Sequence edits to a minibinder against a Cyanovirin-N domain-containing protein

The target is a Cyanovirin-N domain-containing protein from Diaporthales.

Target sequence: MQVSSIITAITLALSGTTLATDGFLDSCSNFTLTDLNGVRGRSPILTATCKLNETTMWSELNLNNCLGWSAIDCSFIFPPSGGFTDSVTGCNNTFYGGDEHFGENFGCYGPCTDSNPDEYYDVFTLNSIIGNTDGSLSC

Starting binder sequence: QLILEFDDEKDLDDLRFRFKKGDKEAQKLFKKVMPLLQQYYGQPPDAFPQFFEQMRQQGVDVRQRQ

The two are predicted to dock like this:
């Protein structure tokens, strides 16, 4: 009785910890990223169409729930600690291959305590922390 | 200056590029070197040290985290 409940809970917890938290570019397409240069405090929203078996699903992901900013490290941090949007400006979606844009790289200017009053542009590779979990973007 | 940080030289998914605001040369270098990274995604991990050496040869400040 109690042992069965404990085993079930452990099994569910292990099943709930699958690491589909990266590699979304392998199975997703049609990316958009909004609010890149918006007012401080607004959250960039990544949208995509991702594969689920023989079909596709549209979803969105609030990047402020995926990344934080450390003024001590002068960079994004993952996992997040309170988000990044209150700290940064000038966010953009940067690219591979010259002038092409890809949904993989995300960058903003944020504060750096060791370079007062300077800000650093930091780029985070979204593919390393965002995945496709059952057709939905997740981090 | 363009900075490239990595955790594990055998894993190109955790790379990070950064540079100081207003550093136009670092921005140009970033755009120049990104195609090189894409050439290595399909290769086995034992080729990746060559990528990091190419970054250093381009003047990228390559740093390992921690």
């Amino acid at each position: 009785m109690q042992v069965s409940s404990i085993i079930t809970a452990i099994t569910l917890a292990l099943s709930g910890t699958t690491l589909a938290t990266d590699g979304f570019l392998d199975s997703c397409s049609n990316f958009t990223l909004t609010d890149l240069n918006g007012v401080r405090g607004r959250s960039p929203i990544l949208t995509a169409t991702c594969k689920l078996n023989e079909t596709t699903m549209w979803s969105e992901l609030n990047l402020n729930n995926c990344l934080g900013w450390s003024a001590i490290d002068c960079s994004f941090i993952f996992p997040p600690s309170g988000g990044f949007t209150d700290s940064v400006t000038g966010c953009n979606n940067t690219f591979y291959g010259g002038d092409e844009h890809f949904g993989e790289n995300f960058g903003c200017y944020g504060p750096c305590t060791d370079s007062n009053p300077d800000e650093y542009y930091d780029v985070f590779t979204l593919n390393s922390i965002i995945g496709n979990t059952d057709g939905s973007l997740s981090c | 200056q363009l900075i490239l940080e990595f955790d594990d030289e055998k894993d190109l998914d955790d790379l990070r590029f950064r540079f100081k605001k207003g550093d136009k040369e670092a921005q140009k270098l970033f755009k120049k070197v990104m195609p090189l990274l894409q050439q290595y995604y399909g290769q086995p991990p034992d080729a990746f040290p060559q990528f990091f050496e190419q970054m250093r040869q381009q003047g990228v400040d390559v740093r390992q985290r921690q």

All structures and binding outcomes described here are predicted by computation, and none has been measured.

The first mutant carries Phe30→Tyr in the binder's first helix. Compared with the template (the best design so far, here the starting sequence), its predicted binding is worse. The edit adds a hydroxyl to an aromatic ring, but neither sequence has a reliable position on the target, so no contact explains the loss.

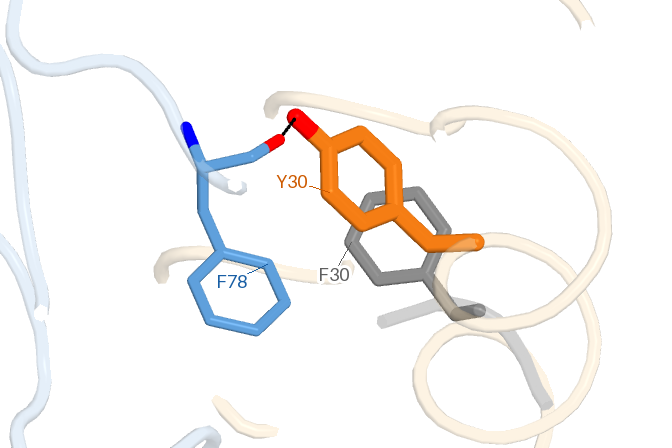
Phe30→Tyr near target Phe78, with the old binder laid onto the new pose, the old side chain gray, the new one orange and the target blue. Dashes in these pictures mark polar contacts in a single prediction; the description keeps to bonds found in a majority of the models.

Arg16→Leu, in the binder's second strand, is predicted to lower affinity. A long cationic side chain gives way to a shorter hydrophobic one, and the binding mode remains undefined.

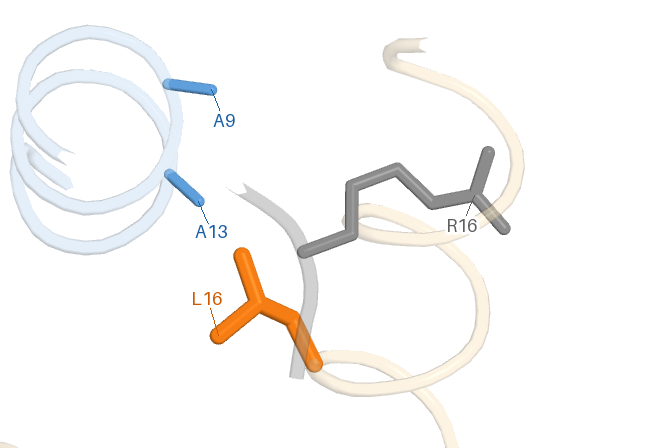
Arg16→Leu near target Ala9 and Ala13, with the old binder overlaid.

With Asp13→Glu, Lys21→Tyr, Phe30→Ile and Leu37→Phe together, modelled binding deteriorates. The loop edits lengthen an acid and remove a positive charge, while the helix edits reshape two hydrophobic side chains. Their effects cannot be separated.

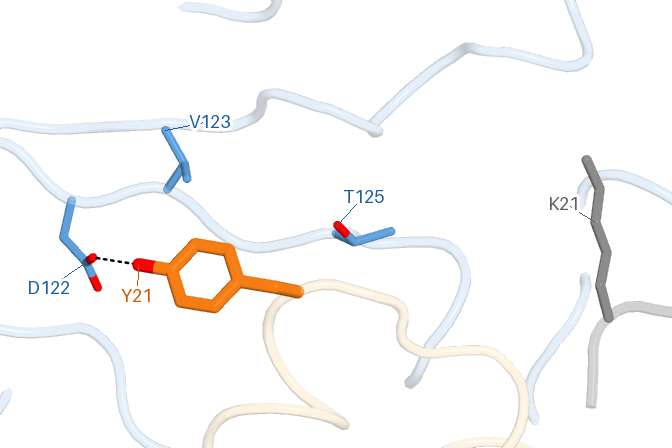
Lys21→Tyr near target Asp122, Val123 and Thr125, with the old binder overlaid.

The mutant combining Asp13→Asn, Phe19→Trp, Phe30→Leu and Met34→Glu is computed to bind less well than the template. It enlarges a strand aromatic and puts a charge at a hydrophobic helix position, but yields no dependable complex in which to examine either change.

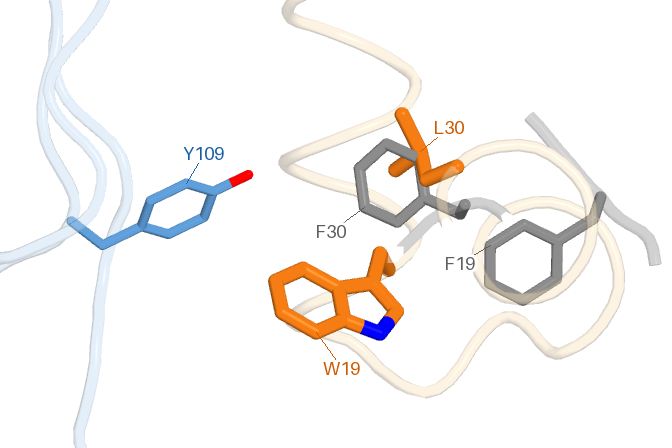
Phe19→Trp and Phe30→Leu with target Tyr109, the old binder overlaid.

Asp14→His probably makes no real difference to predicted affinity. Exchanging this loop carboxylate for a largely neutral ring leaves the binder's placement uncertain, and the edit is not kept.

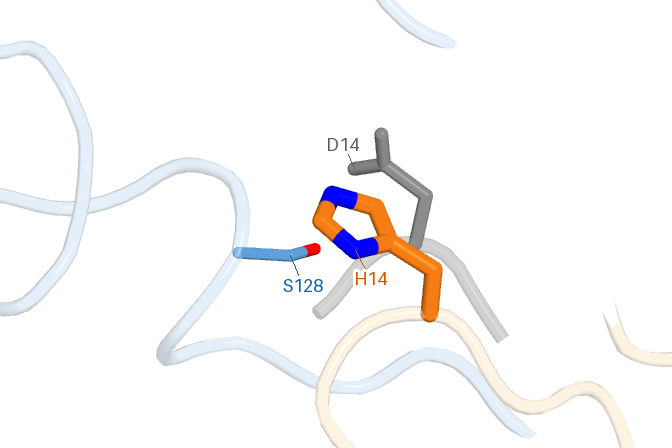
Asp14→His near target Ser128.

For Arg18→Met, Lys31→Gln, Met34→Ile and Pro35→Leu, predicted binding declines relative to the template. The set removes two positive charges and a helix proline, and the more hydrophobic binder still finds no definite site.

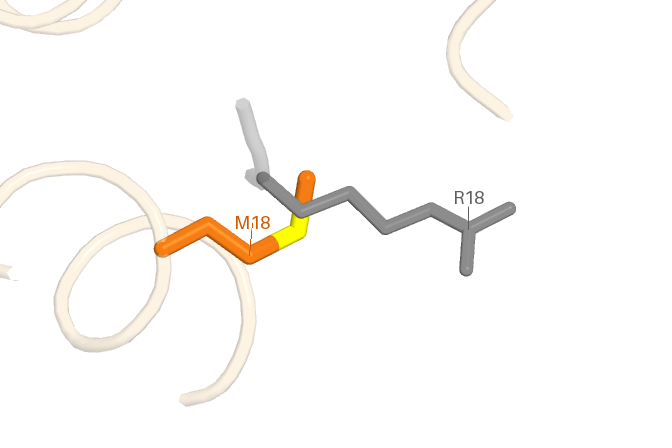
Arg18→Met with the old binder overlaid and no target residue near enough to draw.

Arg18→Tyr, Lys21→Val, Lys31→Val and Pro35→Ser are assessed together, and their modelled binding is judged worse. Three basic side chains are lost, but without a settled pose the cause of the decline is unknown.

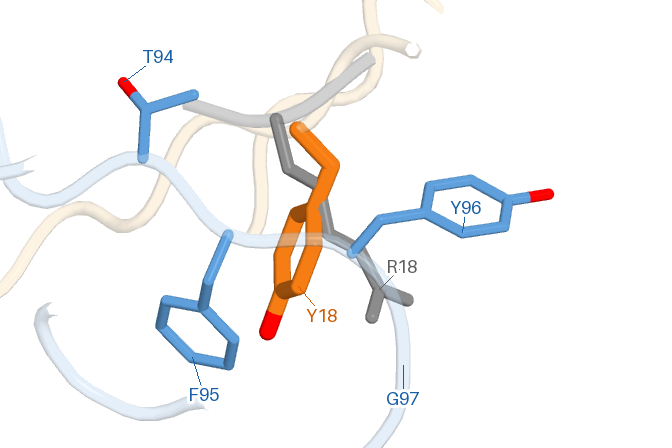
Arg18→Tyr near target Thr94, Phe95, Tyr96 and Gly97, with the old binder overlaid.

The expected effect of Met34→Leu alone is a loss in affinity. This conservative helix edit trades a flexible thioether for a branched hydrocarbon, and there are no trustworthy contacts to account for the result.

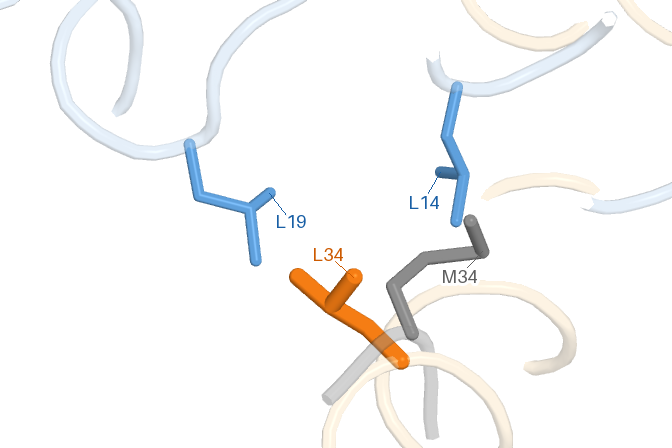
Met34→Leu near target Leu14 and Leu19, with the old binder overlaid.

With Lys21→Tyr and Tyr41→Val, computed binding weakens. The binder gains an aromatic ring in a loop and loses one from the helix, and its docking remains unresolved.

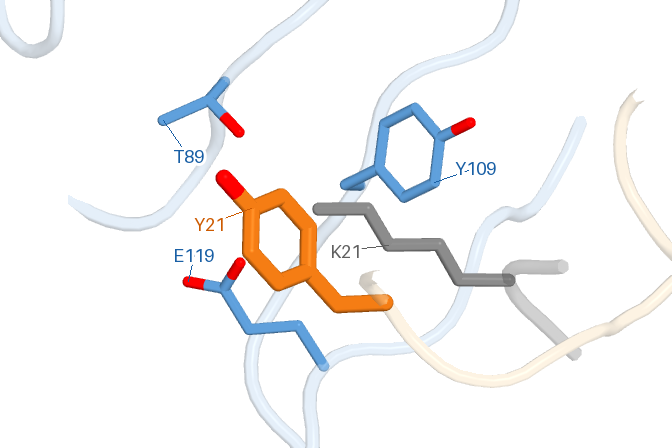
Lys21→Tyr near target Thr89, Tyr109 and Glu119.

The double mutant Leu15→Phe and Phe17→Leu ranks below the template in predicted binding. The swap preserves composition while moving a ring from the second strand to the preceding loop. It produces no interpretable interface.

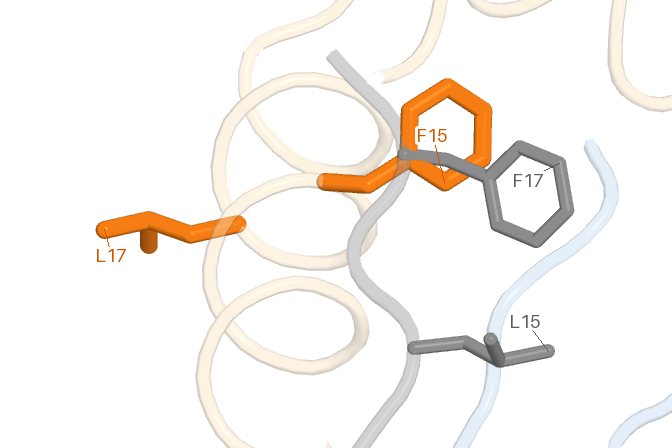
Leu15→Phe and Phe17→Leu with the old binder overlaid and no target residue within drawing range.

Phe17→Tyr with Lys20→Gly is expected to cost affinity. Glycine generally destabilizes strands and may do so here, although no reliable pose supports that inference. The starting sequence remains the template.

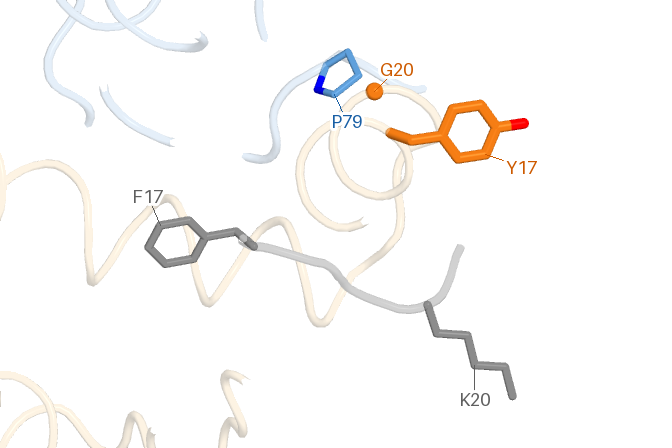
Phe17→Tyr and Lys20→Gly with target Pro79, the old binder overlaid.

With Gly22→Ser, in the loop after the second strand, predicted binding improves greatly, and the mutant becomes the template. The binder now takes a well-defined position, in which Ser22 hydrogen-bonds to target Asp118 through both its backbone and its side chain. A small hydroxyl suits a carboxylate partner, and glycine has no such group to offer. Serine is also less flexible, so it may steady the loop and help align the adjoining strand with the target strand running from Tyr120 to Phe124.

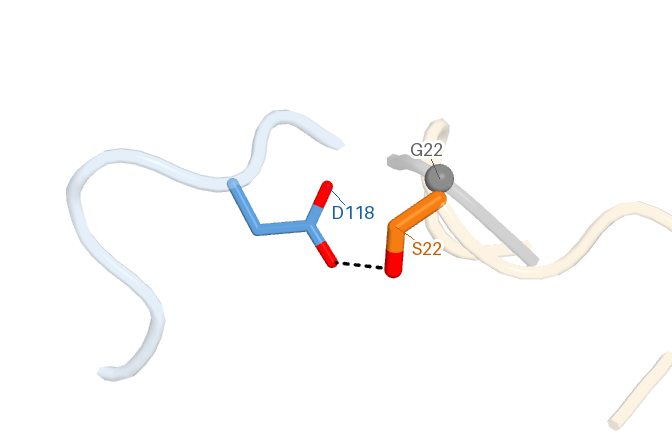
Gly22→Ser beside target Asp118, with the old binder overlaid.

The mutant carrying Arg18→Lys and Leu37→Lys is modelled to bind better than this template. Binder Arg18 hydrogen-bonds to the backbones of target Asp73 and Cys74, rests against Tyr120 and Asp122, and forms a salt bridge with the latter. Lys18 keeps the packing and the Asp73 bond but gives up the rest. In the helix, Leu37 has no persistent partner, whereas Lys37 hydrogen-bonds to target Thr125, which in turn loses its bond to the backbone of binder Leu15. The new polar contact from the helix may outweigh these losses, but neither edit is tested alone. Both are carried forward.

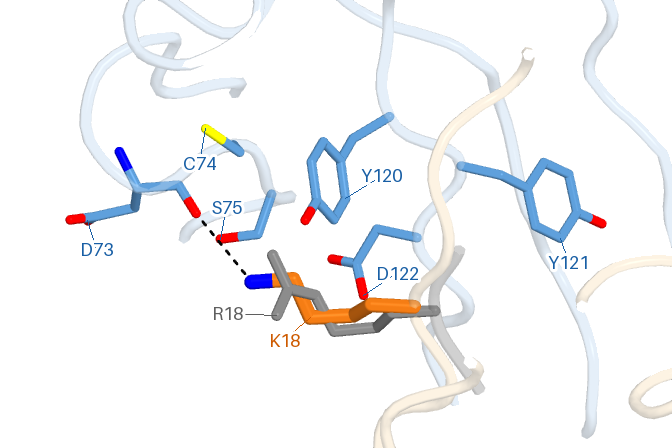
Arg18→Lys among target Asp73, Cys74, Tyr120 and Asp122.

Phe17→Lys is predicted to cause a large loss in affinity. In the template, binder Phe17 lies against target Val123 and pairs with it through a main-chain hydrogen bond. With lysine, the binder can no longer be placed with confidence. The likely reason is that a charged amine is costly to bury against valine, and that the strand pairing depends on a compatible side chain. The edit is discarded.

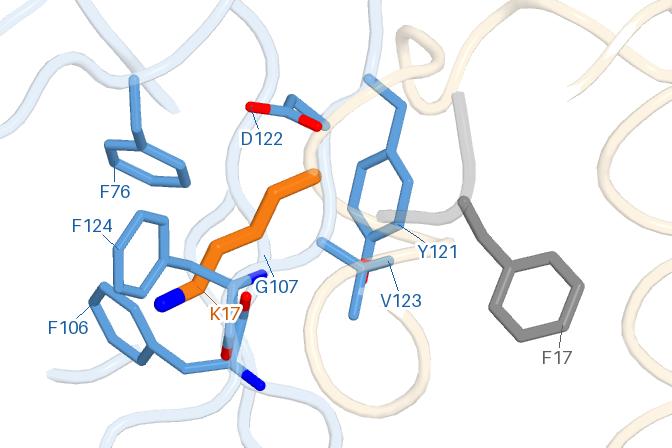
Phe17→Lys laid onto the earlier pose, near target Phe76, Phe106, Tyr121 and Val123.

When Arg16→Leu is made in the current template, modelled binding deteriorates sharply. Binder Arg16 forms a salt bridge with target Asp122, hydrogen-bonds to Ser75 and the Phe76 backbone, and leans on Phe124. The leucine mutant loses the defined pose altogether. Leucine could supply some packing but neither the charge nor the hydrogen-bond donors, which suggests that this site depends on arginine's polar end. Arg16 is retained.

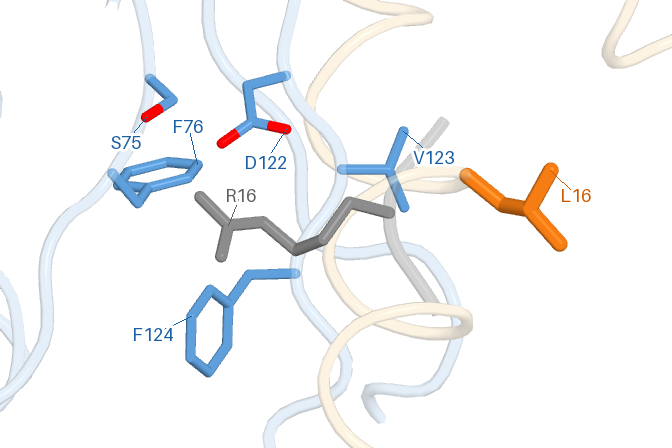
Arg16→Leu laid onto the earlier pose, near target Ser75, Phe76, Asp122 and Phe124.

The combination of Ile3→Arg, Asp13→Glu, Lys21→Arg and Phe30→Lys is judged far worse than the template in computed binding. Before the edits, binder Asp13 contacts target Thr125 and hydrogen-bonds to Asn127, and binder Phe30 covers target Tyr121 and Val123. Binder Lys21 lies along target Tyr109 and Glu119, holding the latter by a salt bridge and a main-chain hydrogen bond.

The mutant docks differently. Its Glu13 and Lys30 have no lasting contacts, and its Arg21 meets target Ser128. Where Ile3 only grazes target Tyr120, Arg3 sits against target Ile7 and pairs with the backbone of Thr8 and Ile10. Placing a charge on the hydrophobic patch beneath binder Phe30 is a plausible cause of the shift, although any of the four edits may contribute. None is kept.

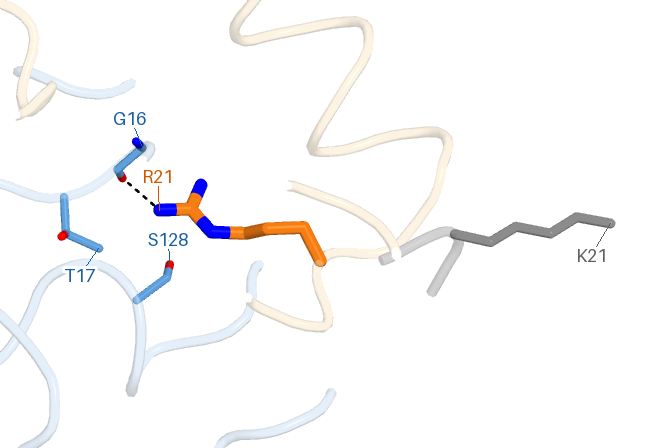
Lys21→Arg near target Gly16, Thr17 and Ser128, with the old binder overlaid.

Phe17→Leu, Gln38→Glu, Tyr41→Lys and Arg65→Val together give a predicted gain in affinity, and all four enter the template. Binder Leu17 preserves both the packing and the main-chain bond with target Val123, so an aromatic ring appears dispensable there. Binder Gln38 touches only target Tyr96, whereas Glu38 fits against Phe95, Tyr96 and His101 and hydrogen-bonds to Asn105 and the Tyr96 backbone. Binder Lys37 also gains a bond to target Asn105.

One possible cost is that Glu38 approaches the like-charged target Glu104. Binder Lys41, which keeps the tyrosine's contact with Glu104 but not with His101, may offset that repulsion. Binder position 65 has no stable contact as either residue. The contacts point to a better-seated helix, though the gain cannot be assigned to one edit.

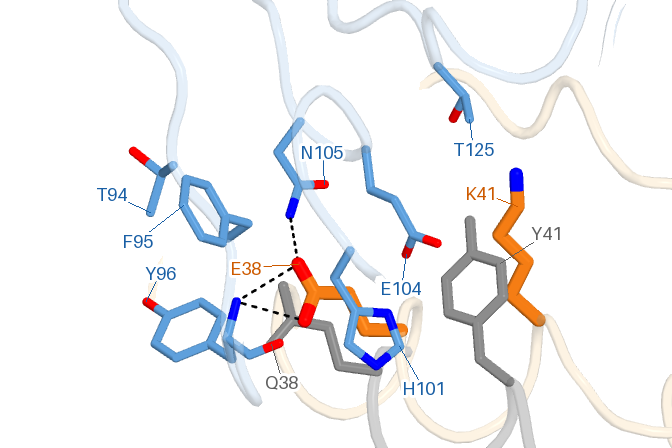
Gln38→Glu and Tyr41→Lys facing target Phe95, Tyr96, His101, Glu104 and Asn105.

With Leu17→Phe, Pro35→Lys, Lys37→Leu and Glu38→Gln, predicted binding falls steeply, and the template stands. Binder positions 17 and 35 keep their respective contacts with target Val123 and Tyr96. Leu37, however, cannot make the hydrogen bonds that Lys37 donates to target Asn105 and the Glu104 backbone, and Gln38 merely brushes target Tyr96 and His101. Unedited residues are affected too: binder Met34 leaves target Tyr96 and Asn105, and binder Lys41 leaves Glu104. This pattern suggests that Lys37 and Glu38 hold the helix against the target loop, although replacing the proline could also alter the helix's geometry.

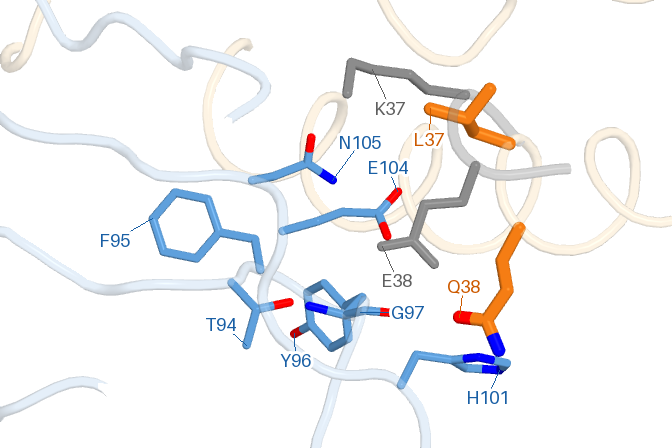
Glu38→Gln and Lys37→Leu facing target Tyr96, His101, Glu104 and Asn105.

The best design overall carries Phe17→Leu, Arg18→Lys, Gly22→Ser, Leu37→Lys, Gln38→Glu, Tyr41→Lys and Arg65→Val. It has a confidently modelled interface and is predicted to bind far better than the starting design.

Final binder sequence: QLILEFDDEKDLDDLRLKFKKSDKEAQKLFKKVMPLKEQYKGQPPDAFPQFFEQMRQQGVDVRQVQ

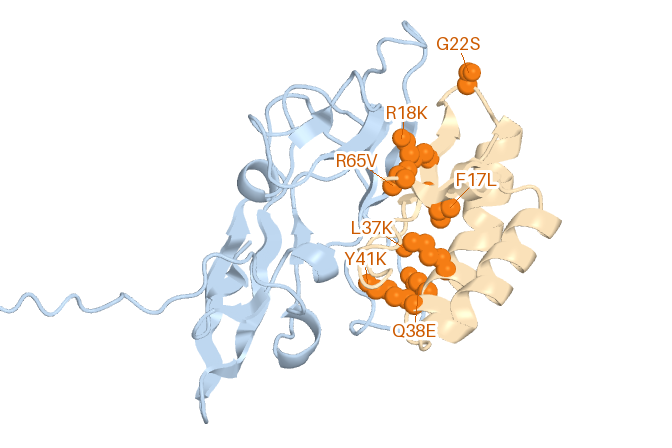
The final complex, with the target pale blue, the binder pale orange and the side chains that differ from the start as orange spheres.

The predictions favor a binder whose second strand and following loop pair with the target's backbone, joining binder positions 17, 19 and 21 to target Val123, Tyr121 and Glu119. The clearest preferences come from single edits: arginine at 16 for target Asp122 and its surroundings, a hydrophobic residue over lysine at 17, and serine at 22 for target Asp118. In the final model, binder Lys18 and Lys20 flank target Tyr120, binder Phe19 meets target Tyr109 and Tyr121, and binder Lys21 complements the charge of target Glu119.

The first helix supplies the rest of the interface, and its preferences rest mainly on contacts and grouped edits. The models favor hydrophobic Phe30 over target Tyr121 and Val123, with binder Met34 and Pro35 against target Tyr96. They also favor charged, polar side chains at binder Lys37, Glu38 and Lys41, facing the target loop from Phe95 to Asn105. They disfavor leucine at 16 and lysine at 17 and, less certainly, a charge at 30 or the joint removal of Lys37 and Glu38.